Scientist: The surface this nanobody covers takes in a greasy N-terminal helix, a glycine-rich stretch and strands dotted with charged side chains. It belongs to the transcriptional activator HlyU from Alphaproteobacteria.

The target sequence is: MSLFSKLFGGGGGGKSAAPQPVEYNGFHIIPEPMGADGGFRLAARIEREVNGETRSHHLIRADVIRDKAEAEKAAIEKAKQMIDQQGERIFD

The starting binder is: EVQLVESGGRLVRTGGSLRLSCAASGFTDSIIAMGWFRQAPGKEREVVAARRLRIDAIWHADFVKGRFTISRDNAKNTVYLQMNSLKPEDTAVYYCAADALIRSGGGYIIRLYWGQGTQVTVSS

This is the structural model for those sequences.
């Protein structure tokens, strides 16, 4: 379990100024908007425990969205689509 | 490998302030997140604050709301915990932790590293 994934289990009561990780189909999606000209590039880290290890995939898109919260939301939706299409093969 | 060394823990009075430091060394380019945990006598270790590196993603536990702030020094791979308005219930060993991204096969895994801990004691 990664540090930020422990925030799901350890929080219950934590408040964040940062994008909250999302659990989806046994995966944890951690939005990571990247500063770019005109806004924020869509990015997220996708994590899952597989055979006792925390596997990680760094999703980065060319899309740039001016509003940070919208960029985070879009990255989460893109990550969900990738998980639906590839499942654990996302880590290959 | 990644090594974490905490410093700054000491005895302070209720209402006082203290700044903890955690310096990372070794394969520090692999570090993607850092944070602070604490463990009081007879209690389980609990997360205090955490942040991702290179982006503005910071989290603080509700029990420290407004009193503690995690920050970083990009030049030194160092994170800090600024602790204000300290209370006796904040007495604990404070641990630094880091997520490191490790290449494994064709992909990546995340490995969690811990420091040795630094004692913070808040007296009445």
């Amino acid at each position: 379990m990664s540090l930020f994934s422990k925030l799901f289990g350890g929080g219950g009561g934590g408040k964040s100024a940062a994008p909250q990780p999302v659990e989806y189909n046994g995966f944890h999606i951690i939005p990571e908007p990247m500063g770019a000209d005109g806004g924020f590039r869509l990015a997220a880290r996708i994590e899952r425990e597989v055979n006792g290890e925390t596997r990680s995939h760094h999703l980065i898109r060319a899309d740039v969205i001016r509003d940070k919260a919208e960029a985070e939301k879009a990255a989460i939706e893109k990550a969900k689509q990738m998980i639906d299409q590839q499942g654990e093969r996302i880590f290959d | 490998e990644v090594q974490l060394v905490e410093s700054g823990g000491r005895l302070v009075r209720t209402g006082g302030s203290l700044r903890l430091s955690c310096a990372a060394s070794g394969f520090t380019d692999s570090i993607i997140a850092m944070g602070w945990f604490r463990q009081a006598p007879g209690k389980e270790r609990e997360v205090v604050a955490a942040r991702r590196l290179r982006i503005d993603a910071i989290w603080h536990a509700d029990f420290v709301k407004g009193r503690f702030t995690i920050s970083r020094d990009n030049a030194k791979n160092t994170v800090y915990l600024q602790m204000n308005s300290l209370k006796p219930e904040d007495t604990a060993v404070y641990y630094c932790a880091a997520d490191a991204l490790i290449r494994s096969g064709g992909g990546y895994i995340i490995r969690l590293y811990w420091g040795q801990g630094t004692q913070v004691t808040v007296s009445s």

How should I read the comparisons?

Colleague: Every structure and change in binding here comes from computation, and none has been measured. Each step is compared with the working design, the best so far. Numbering runs sequentially along each chain, without an antibody scheme.

Scientist: What comes of swapping binder Asp56 to Tyr in CDR2 and Asp99 to Gly in CDR3?

Colleague: Predicted affinity falls. Asp56 only grazes target Lys68, but Asp99 rests against target Ser2 and Leu3 and hydrogen-bonds to the Leu3 backbone. Glycine has no side chain to do that, though the variant cannot be placed reliably and neither swap can be blamed alone.

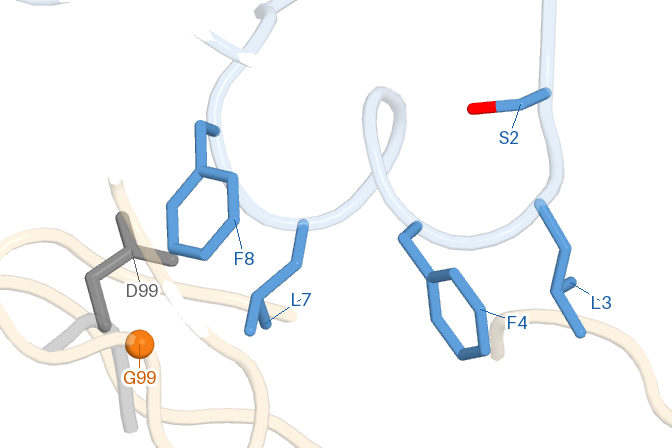
Binder Asp99 to Gly, with the old residue gray, the new one orange, and target Ser2, Leu3, Phe4, Leu7 and Phe8 blue. Dashes in these pictures mark polar contacts in a single prediction; the text goes by what most predictions agree on, which may be fewer bonds.

Scientist: And Ile55 to Val in CDR2, with Leu101 to Phe in CDR3?

Colleague: That ranks far worse. Ile55 lies against target Glu32, and Leu101 against target Arg45. Shortening one and enlarging the other may spoil the fit, but there is no dependable structure to show how.

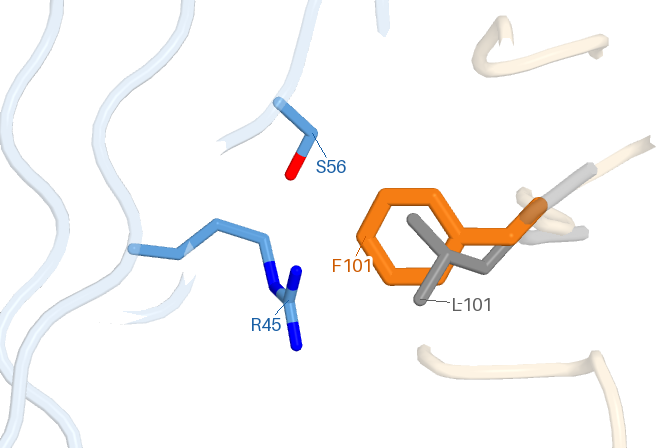
Leu101 to Phe, overlaid on the earlier pose beside target Arg45 and Ser56.

Scientist: What about Ile55 to Thr alone?

Colleague: Predicted binding is greatly reduced, and the binder's placement becomes uncertain. Threonine is smaller and more polar, so I infer that the contact with target Glu32 benefits from isoleucine's hydrocarbon bulk, which valine also trims.

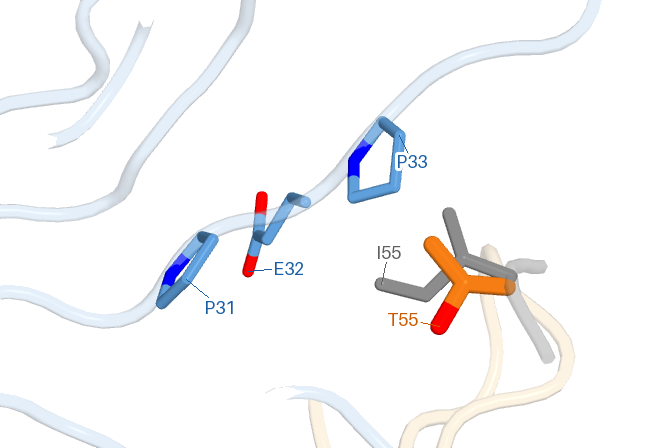
Ile55 to Thr, superimposed on the earlier pose near target Pro31, Glu32 and Pro33.

Scientist: How does Arg52 to Asp in CDR2 fare?

Colleague: It is computed to be strongly unfavorable. Arg52 touches target Phe4 and forms a salt bridge with target Glu32, despite sitting near the target's positive Arg45. No trustworthy complex emerges, but aspartate would plausibly turn the attraction to Glu32 into repulsion.

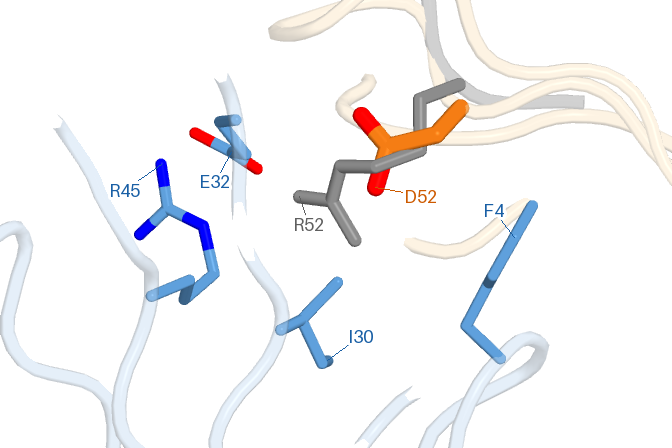
Arg52 to Asp, laid onto the earlier pose among target Phe4, Ile30, Glu32 and Arg45.

Scientist: And Tyr108 to Glu in CDR3?

Colleague: Predicted binding is essentially unchanged, so tyrosine stays. Both residues make a backbone-to-backbone hydrogen bond with target Ser56. Glutamate adds a salt bridge to target Arg45 without a net gain, perhaps because pairing charges means stripping water from them.

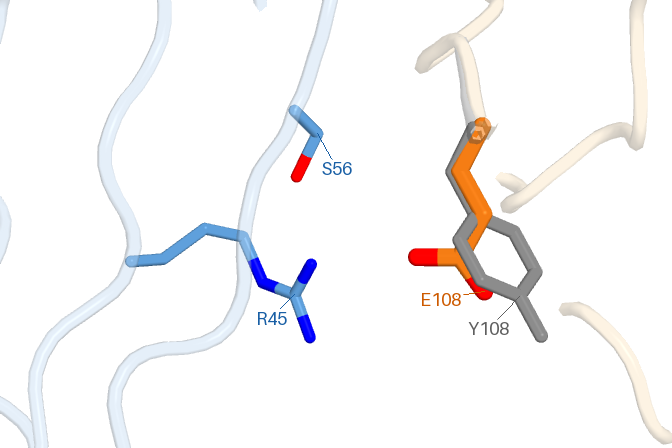
Tyr108 to Glu with target Arg45 and Ser56.

Scientist: Suppose Asp99 to Gly comes with Leu112 to Pro, also in CDR3?

Colleague: The pair ranks about the same, and the start remains the working design. Gly99 gives up the bond to target Leu3, while Pro112 sits against target Phe4, where leucine only skimmed the N-terminal region. The binder shifts, bringing its Ala33 onto target Leu7 and Phe8 and taking its Ile32 off target Arg45. Gains and losses may cancel.

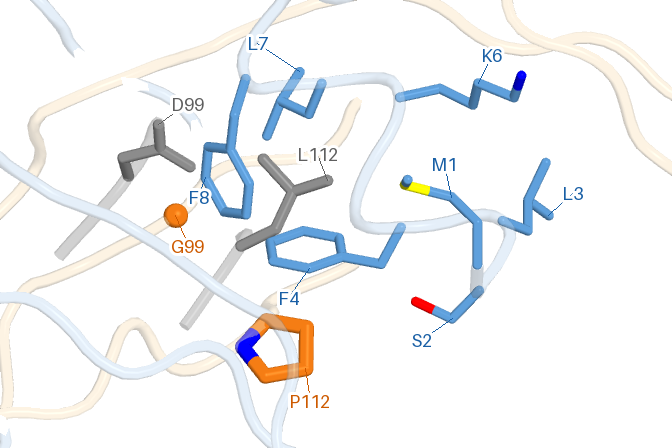
Asp99 to Gly and Leu112 to Pro beside target residues including Ser2, Leu3, Phe4 and Leu7.

Scientist: What does Ala33 to Ser in CDR1 do?

Colleague: Predicted affinity rises, and Ser33 enters the working design. Like alanine, it nestles against target Phe4. Elsewhere, binder Phe37 reaches Phe4, and binder Ala50 and Arg52 meet target Phe8 while leaving Leu3 and Phe4, respectively. Binder Ile58 loses a hydrogen bond to target Ser16. Repacking around the helix may help, since serine's own contact doesn't explain the gain.

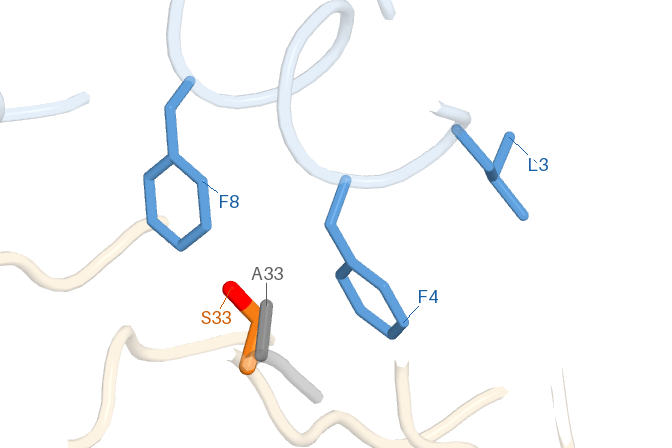
Ala33 to Ser with target Leu3, Phe4 and Phe8.

Scientist: What about Arg52 to Tyr together with Leu101 to Asp?

Colleague: This is expected to be a stronger binder, and both swaps carry forward. Tyr52 keeps arginine's contact with target Phe8 and adds Ala18, giving up a hydrogen bond to the target's Pro31 backbone but removing a positive charge near its Arg45. Asp101 hydrogen-bonds to target Ser56, which leucine only brushes. Binder Arg54 also gains a salt bridge to target Glu32. This step cannot divide the credit between the swaps.

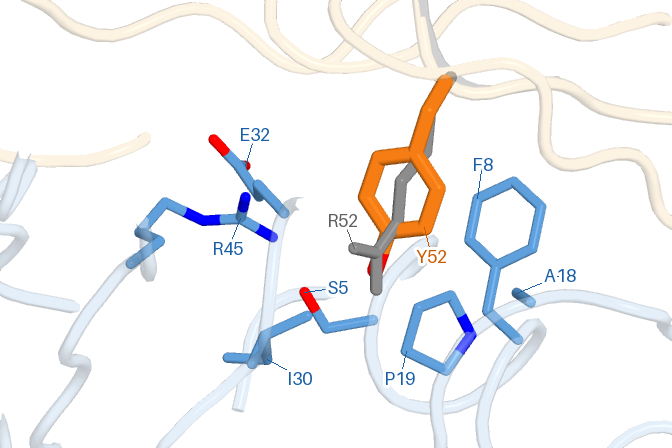
Arg52 to Tyr among target residues including Phe8, Ala18, Glu32 and Arg45.

Scientist: And Gly35 to Phe in CDR1?

Colleague: Predicted affinity falls sharply, with no reliable docking arrangement. Gly35 lies just within reach of target Phe4, so a ring here probably intrudes on space the helix needs.

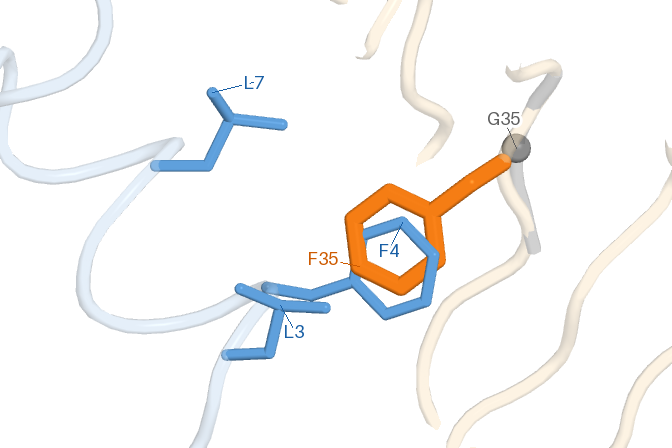
Gly35 to Phe, overlaid on the earlier pose by target Leu3, Phe4 and Leu7.

Scientist: How about Ile32 to Gln in CDR1 and Ala98 to Val in CDR3?

Colleague: Together they rank far worse. Gln32 keeps the contact with target Arg45 and adds a hydrogen bond, while Val98, like alanine, hardly meets target Phe4. Binder Tyr52 gains a bond to target Glu32, but binder Asp101, Arg54 and Ile55 lose interactions with target Ser56, His58 and Pro19, respectively. Those losses may matter, as the swapped residues' own contacts don't explain the drop.

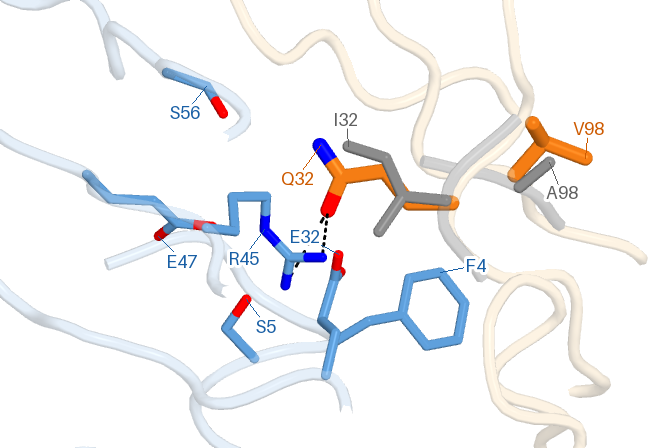
Ile32 to Gln and Ala98 to Val with target residues including Phe4, Glu32, Arg45 and Ser56.

Scientist: What happens with Gly107 to Lys in CDR3?

Colleague: Predicted binding is improved, so Lys107 joins the working design. Glycine scarcely reaches target Phe91, whereas lysine lies along target Arg55 and Phe91 and forms a salt bridge with Asp92. Binder Tyr108 also gains a backbone hydrogen bond with Phe91. Together these seem to outweigh the like charge of Arg55.

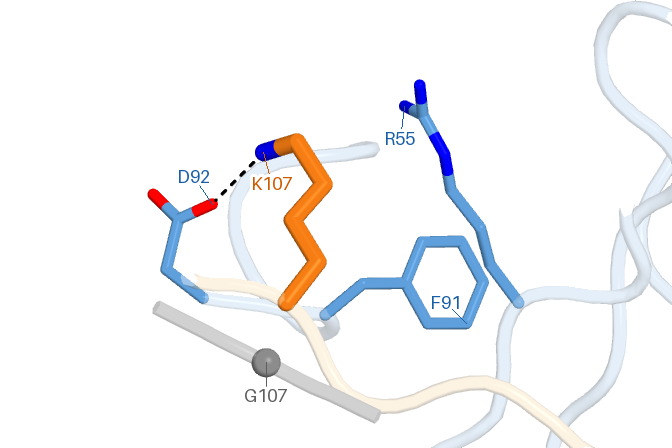
Gly107 to Lys with target Arg55, Phe91 and Asp92.

Scientist: And swapping Asp101 to Leu, its starting residue?

Colleague: That is expected to be a much weaker binder, and its position on the target is unresolved. Leucine cannot supply the side-chain hydrogen bond to target Ser56. This isolates Asp101 as important in the present design, although earlier ones with Arg52 accommodate leucine.

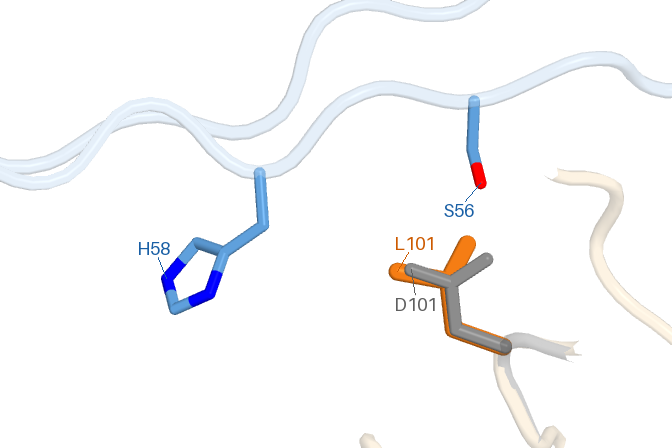
Asp101 to Leu, set on the earlier pose beside target Ser56 and His58.

Scientist: What of Arg54 to Gln in CDR2 with Ile110 to Leu in CDR3?

Colleague: The combination is computed to be highly unfavorable. Arg54 pairs with target Glu32 and leans on His58. Ile110 fits among target Ser2, Glu47, Thr54 and Ser56, bonding backbone to backbone with Thr54. Either the lost charge or the altered branching could be responsible, and no credible structure tells them apart.

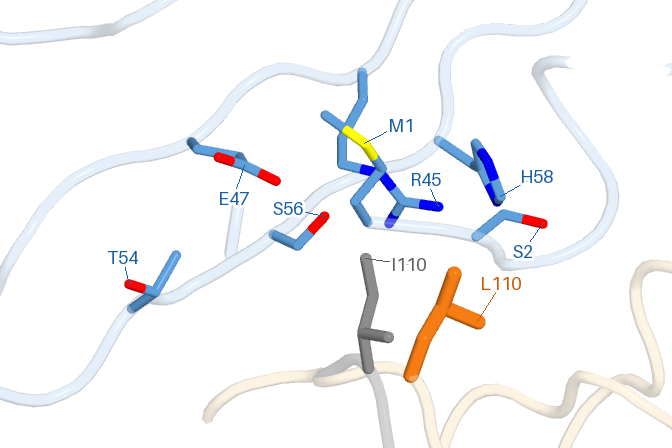
Ile110 to Leu near target residues including Ser2, Glu47, Thr54 and Ser56.

Scientist: How does Asp99 to Thr compare?

Colleague: It ranks worse. Asp99 now hydrogen-bonds to target Ser2 and the Phe4 backbone, and threonine trades those bonds for contact with target Leu7. Binder Phe37 and Val47 lose their hold on the helix, despite new contacts elsewhere. A carboxylate suits the exposed backbone amides at a helix's start, though the glycine and proline pair suggests its loss can be offset.

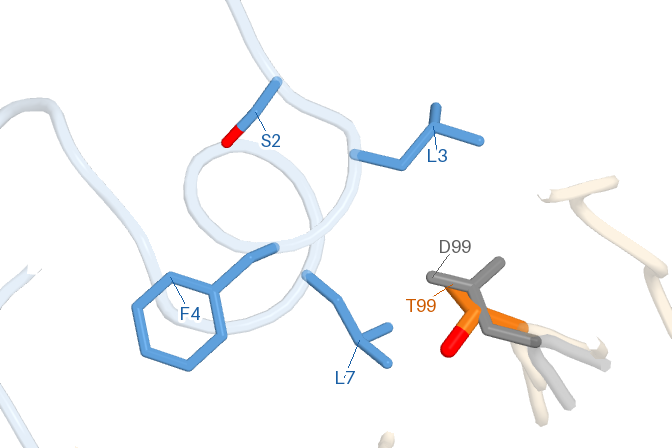
Asp99 to Thr with target Ser2, Leu3, Phe4 and Leu7.

Scientist: And Ala50 to Trp in CDR2?

Colleague: Predicted binding is severely reduced. Alanine's methyl group already meets target Phe4 and Phe8, so tryptophan probably has no room. Without a convincing complex, that remains an inference.

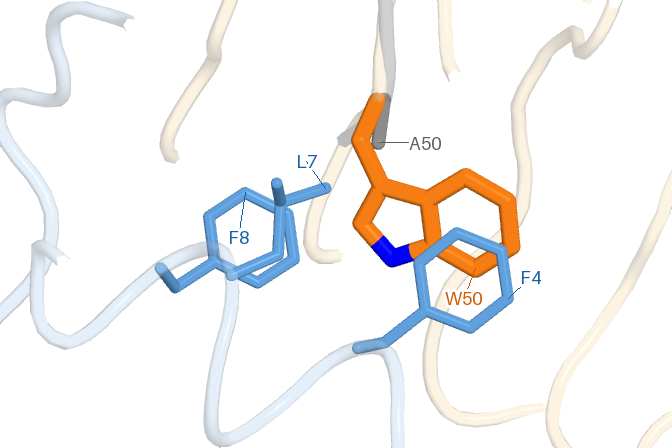
Ala50 to Trp, superimposed on the earlier pose against target Phe4, Leu7 and Phe8.

Scientist: What does Lys107 to Leu do?

Colleague: Predicted affinity falls. Leucine still touches target Arg55 and Phe91 but cannot form the salt bridge with Asp92. Hydrogen bonds from binder Tyr108 to target Phe91 and binder Asp99 to target Ser2 also go, while binder Trp59 gains one to target Leu7. Lysine's charged tip appears to contribute beyond simple packing.

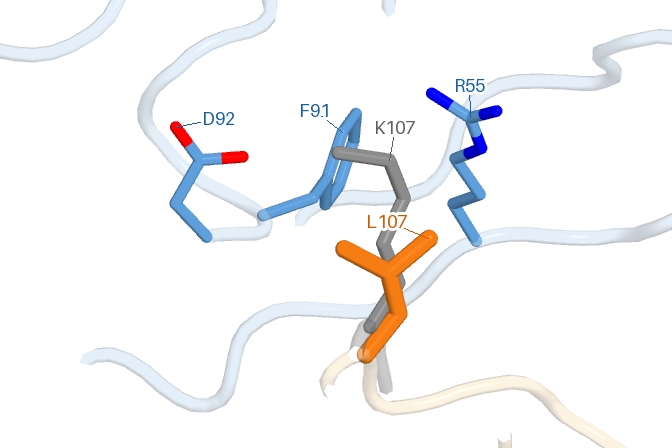
Lys107 to Leu with target Arg55, Phe91 and Asp92.

Scientist: What about Trp59 to Ser in CDR2?

Colleague: The swap is computed to be unfavorable. Tryptophan spans target Leu7, Phe8, Gly12, Gly14, Lys15 and Ser16, while serine retains only Leu7 and Phe8. The binder moves, and its Arg54 loses the salt bridge to target Glu32. The broad ring likely gives the glycine-rich stretch a surface to lie on.

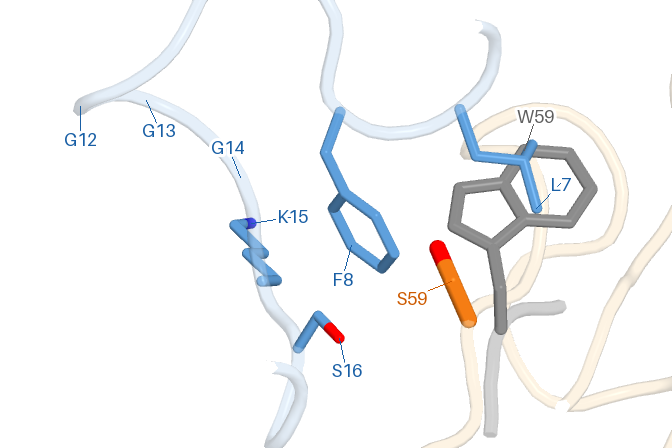
Trp59 to Ser beside target Leu7, Phe8 and Gly12 through Ser16.

Scientist: And Ile58 to His in CDR2 with Ile110 to His?

Colleague: That is expected to be a weaker binder. Ile58 only skirts the target around Ser16, whereas His58 makes a backbone hydrogen bond with target Gly35 in a shifted complex. His110 keeps the bond to target Thr54 but exchanges Glu47 and Ser56 for Arg45. Binder Tyr52 leaves target Phe8, and binder Arg54 loses its salt bridge. The rearrangement may be the cost, but neither swap is isolated.

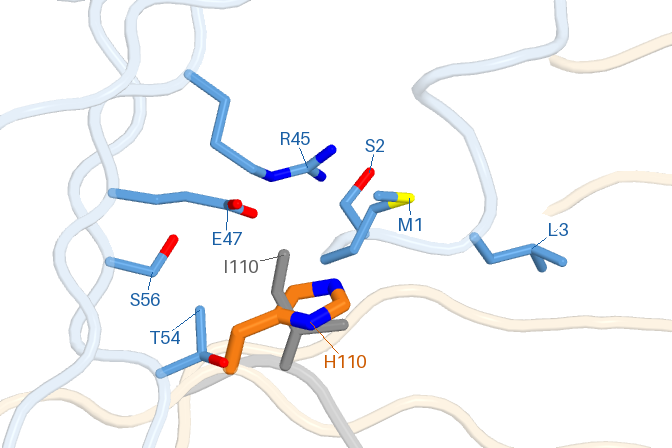
Ile110 to His among target residues including Arg45, Glu47, Thr54 and Ser56.

Scientist: Which design ranks best overall?

Colleague: The one carrying Ala33 to Ser, Arg52 to Tyr, Leu101 to Asp and Gly107 to Lys. It ranks far better than the start, and its interface is predicted with confidence.

Its sequence is: EVQLVESGGRLVRTGGSLRLSCAASGFTDSIISMGWFRQAPGKEREVVAARYLRIDAIWHADFVKGRFTISRDNAKNTVYLQMNSLKPEDTAVYYCAADADIRSGGKYIIRLYWGQGTQVTVSS

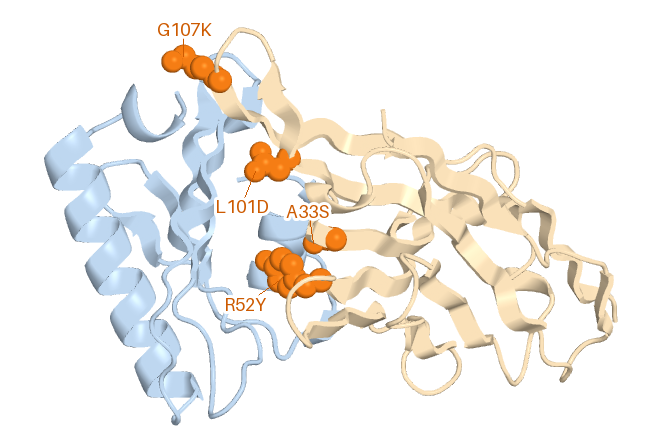
The whole final complex, with the target pale blue, the binder pale orange and side chains that differ from the start as orange spheres.

Scientist: So what does this target want from a binder?

Colleague: Against the target helix bearing Leu3, Phe4, Leu7 and Phe8, the predictions favor small binder residues, Ser33, Gly35 and Ala50, surrounded by the aromatic Phe37, Tyr52 and Trp59. Binder Asp99 bonds to the start of that helix, and Trp59 also supports the glycine-rich stretch.

On the polar surface, they favor binder Asp101 at target Ser56 and a long, positive Lys107 reaching target Phe91 and Asp92. Binder Ile55 supplies nonpolar bulk beside target Glu32. The best design also keeps its Arg54 paired with Glu32 and its Ile110 along the target strand, though evidence for those comes only from paired swaps. Binder position 108 works through its backbone and accepts tyrosine or glutamate.

The predictions argue against large rings at binder positions 35 and 50, an acid at 52, smaller polar residues at 55 and 59, threonine at 99, and leucine in place of Asp101 or Lys107. An added hydrogen bond or salt bridge does not by itself raise predicted affinity, so each has to be weighed with what changes across the rest of the interface.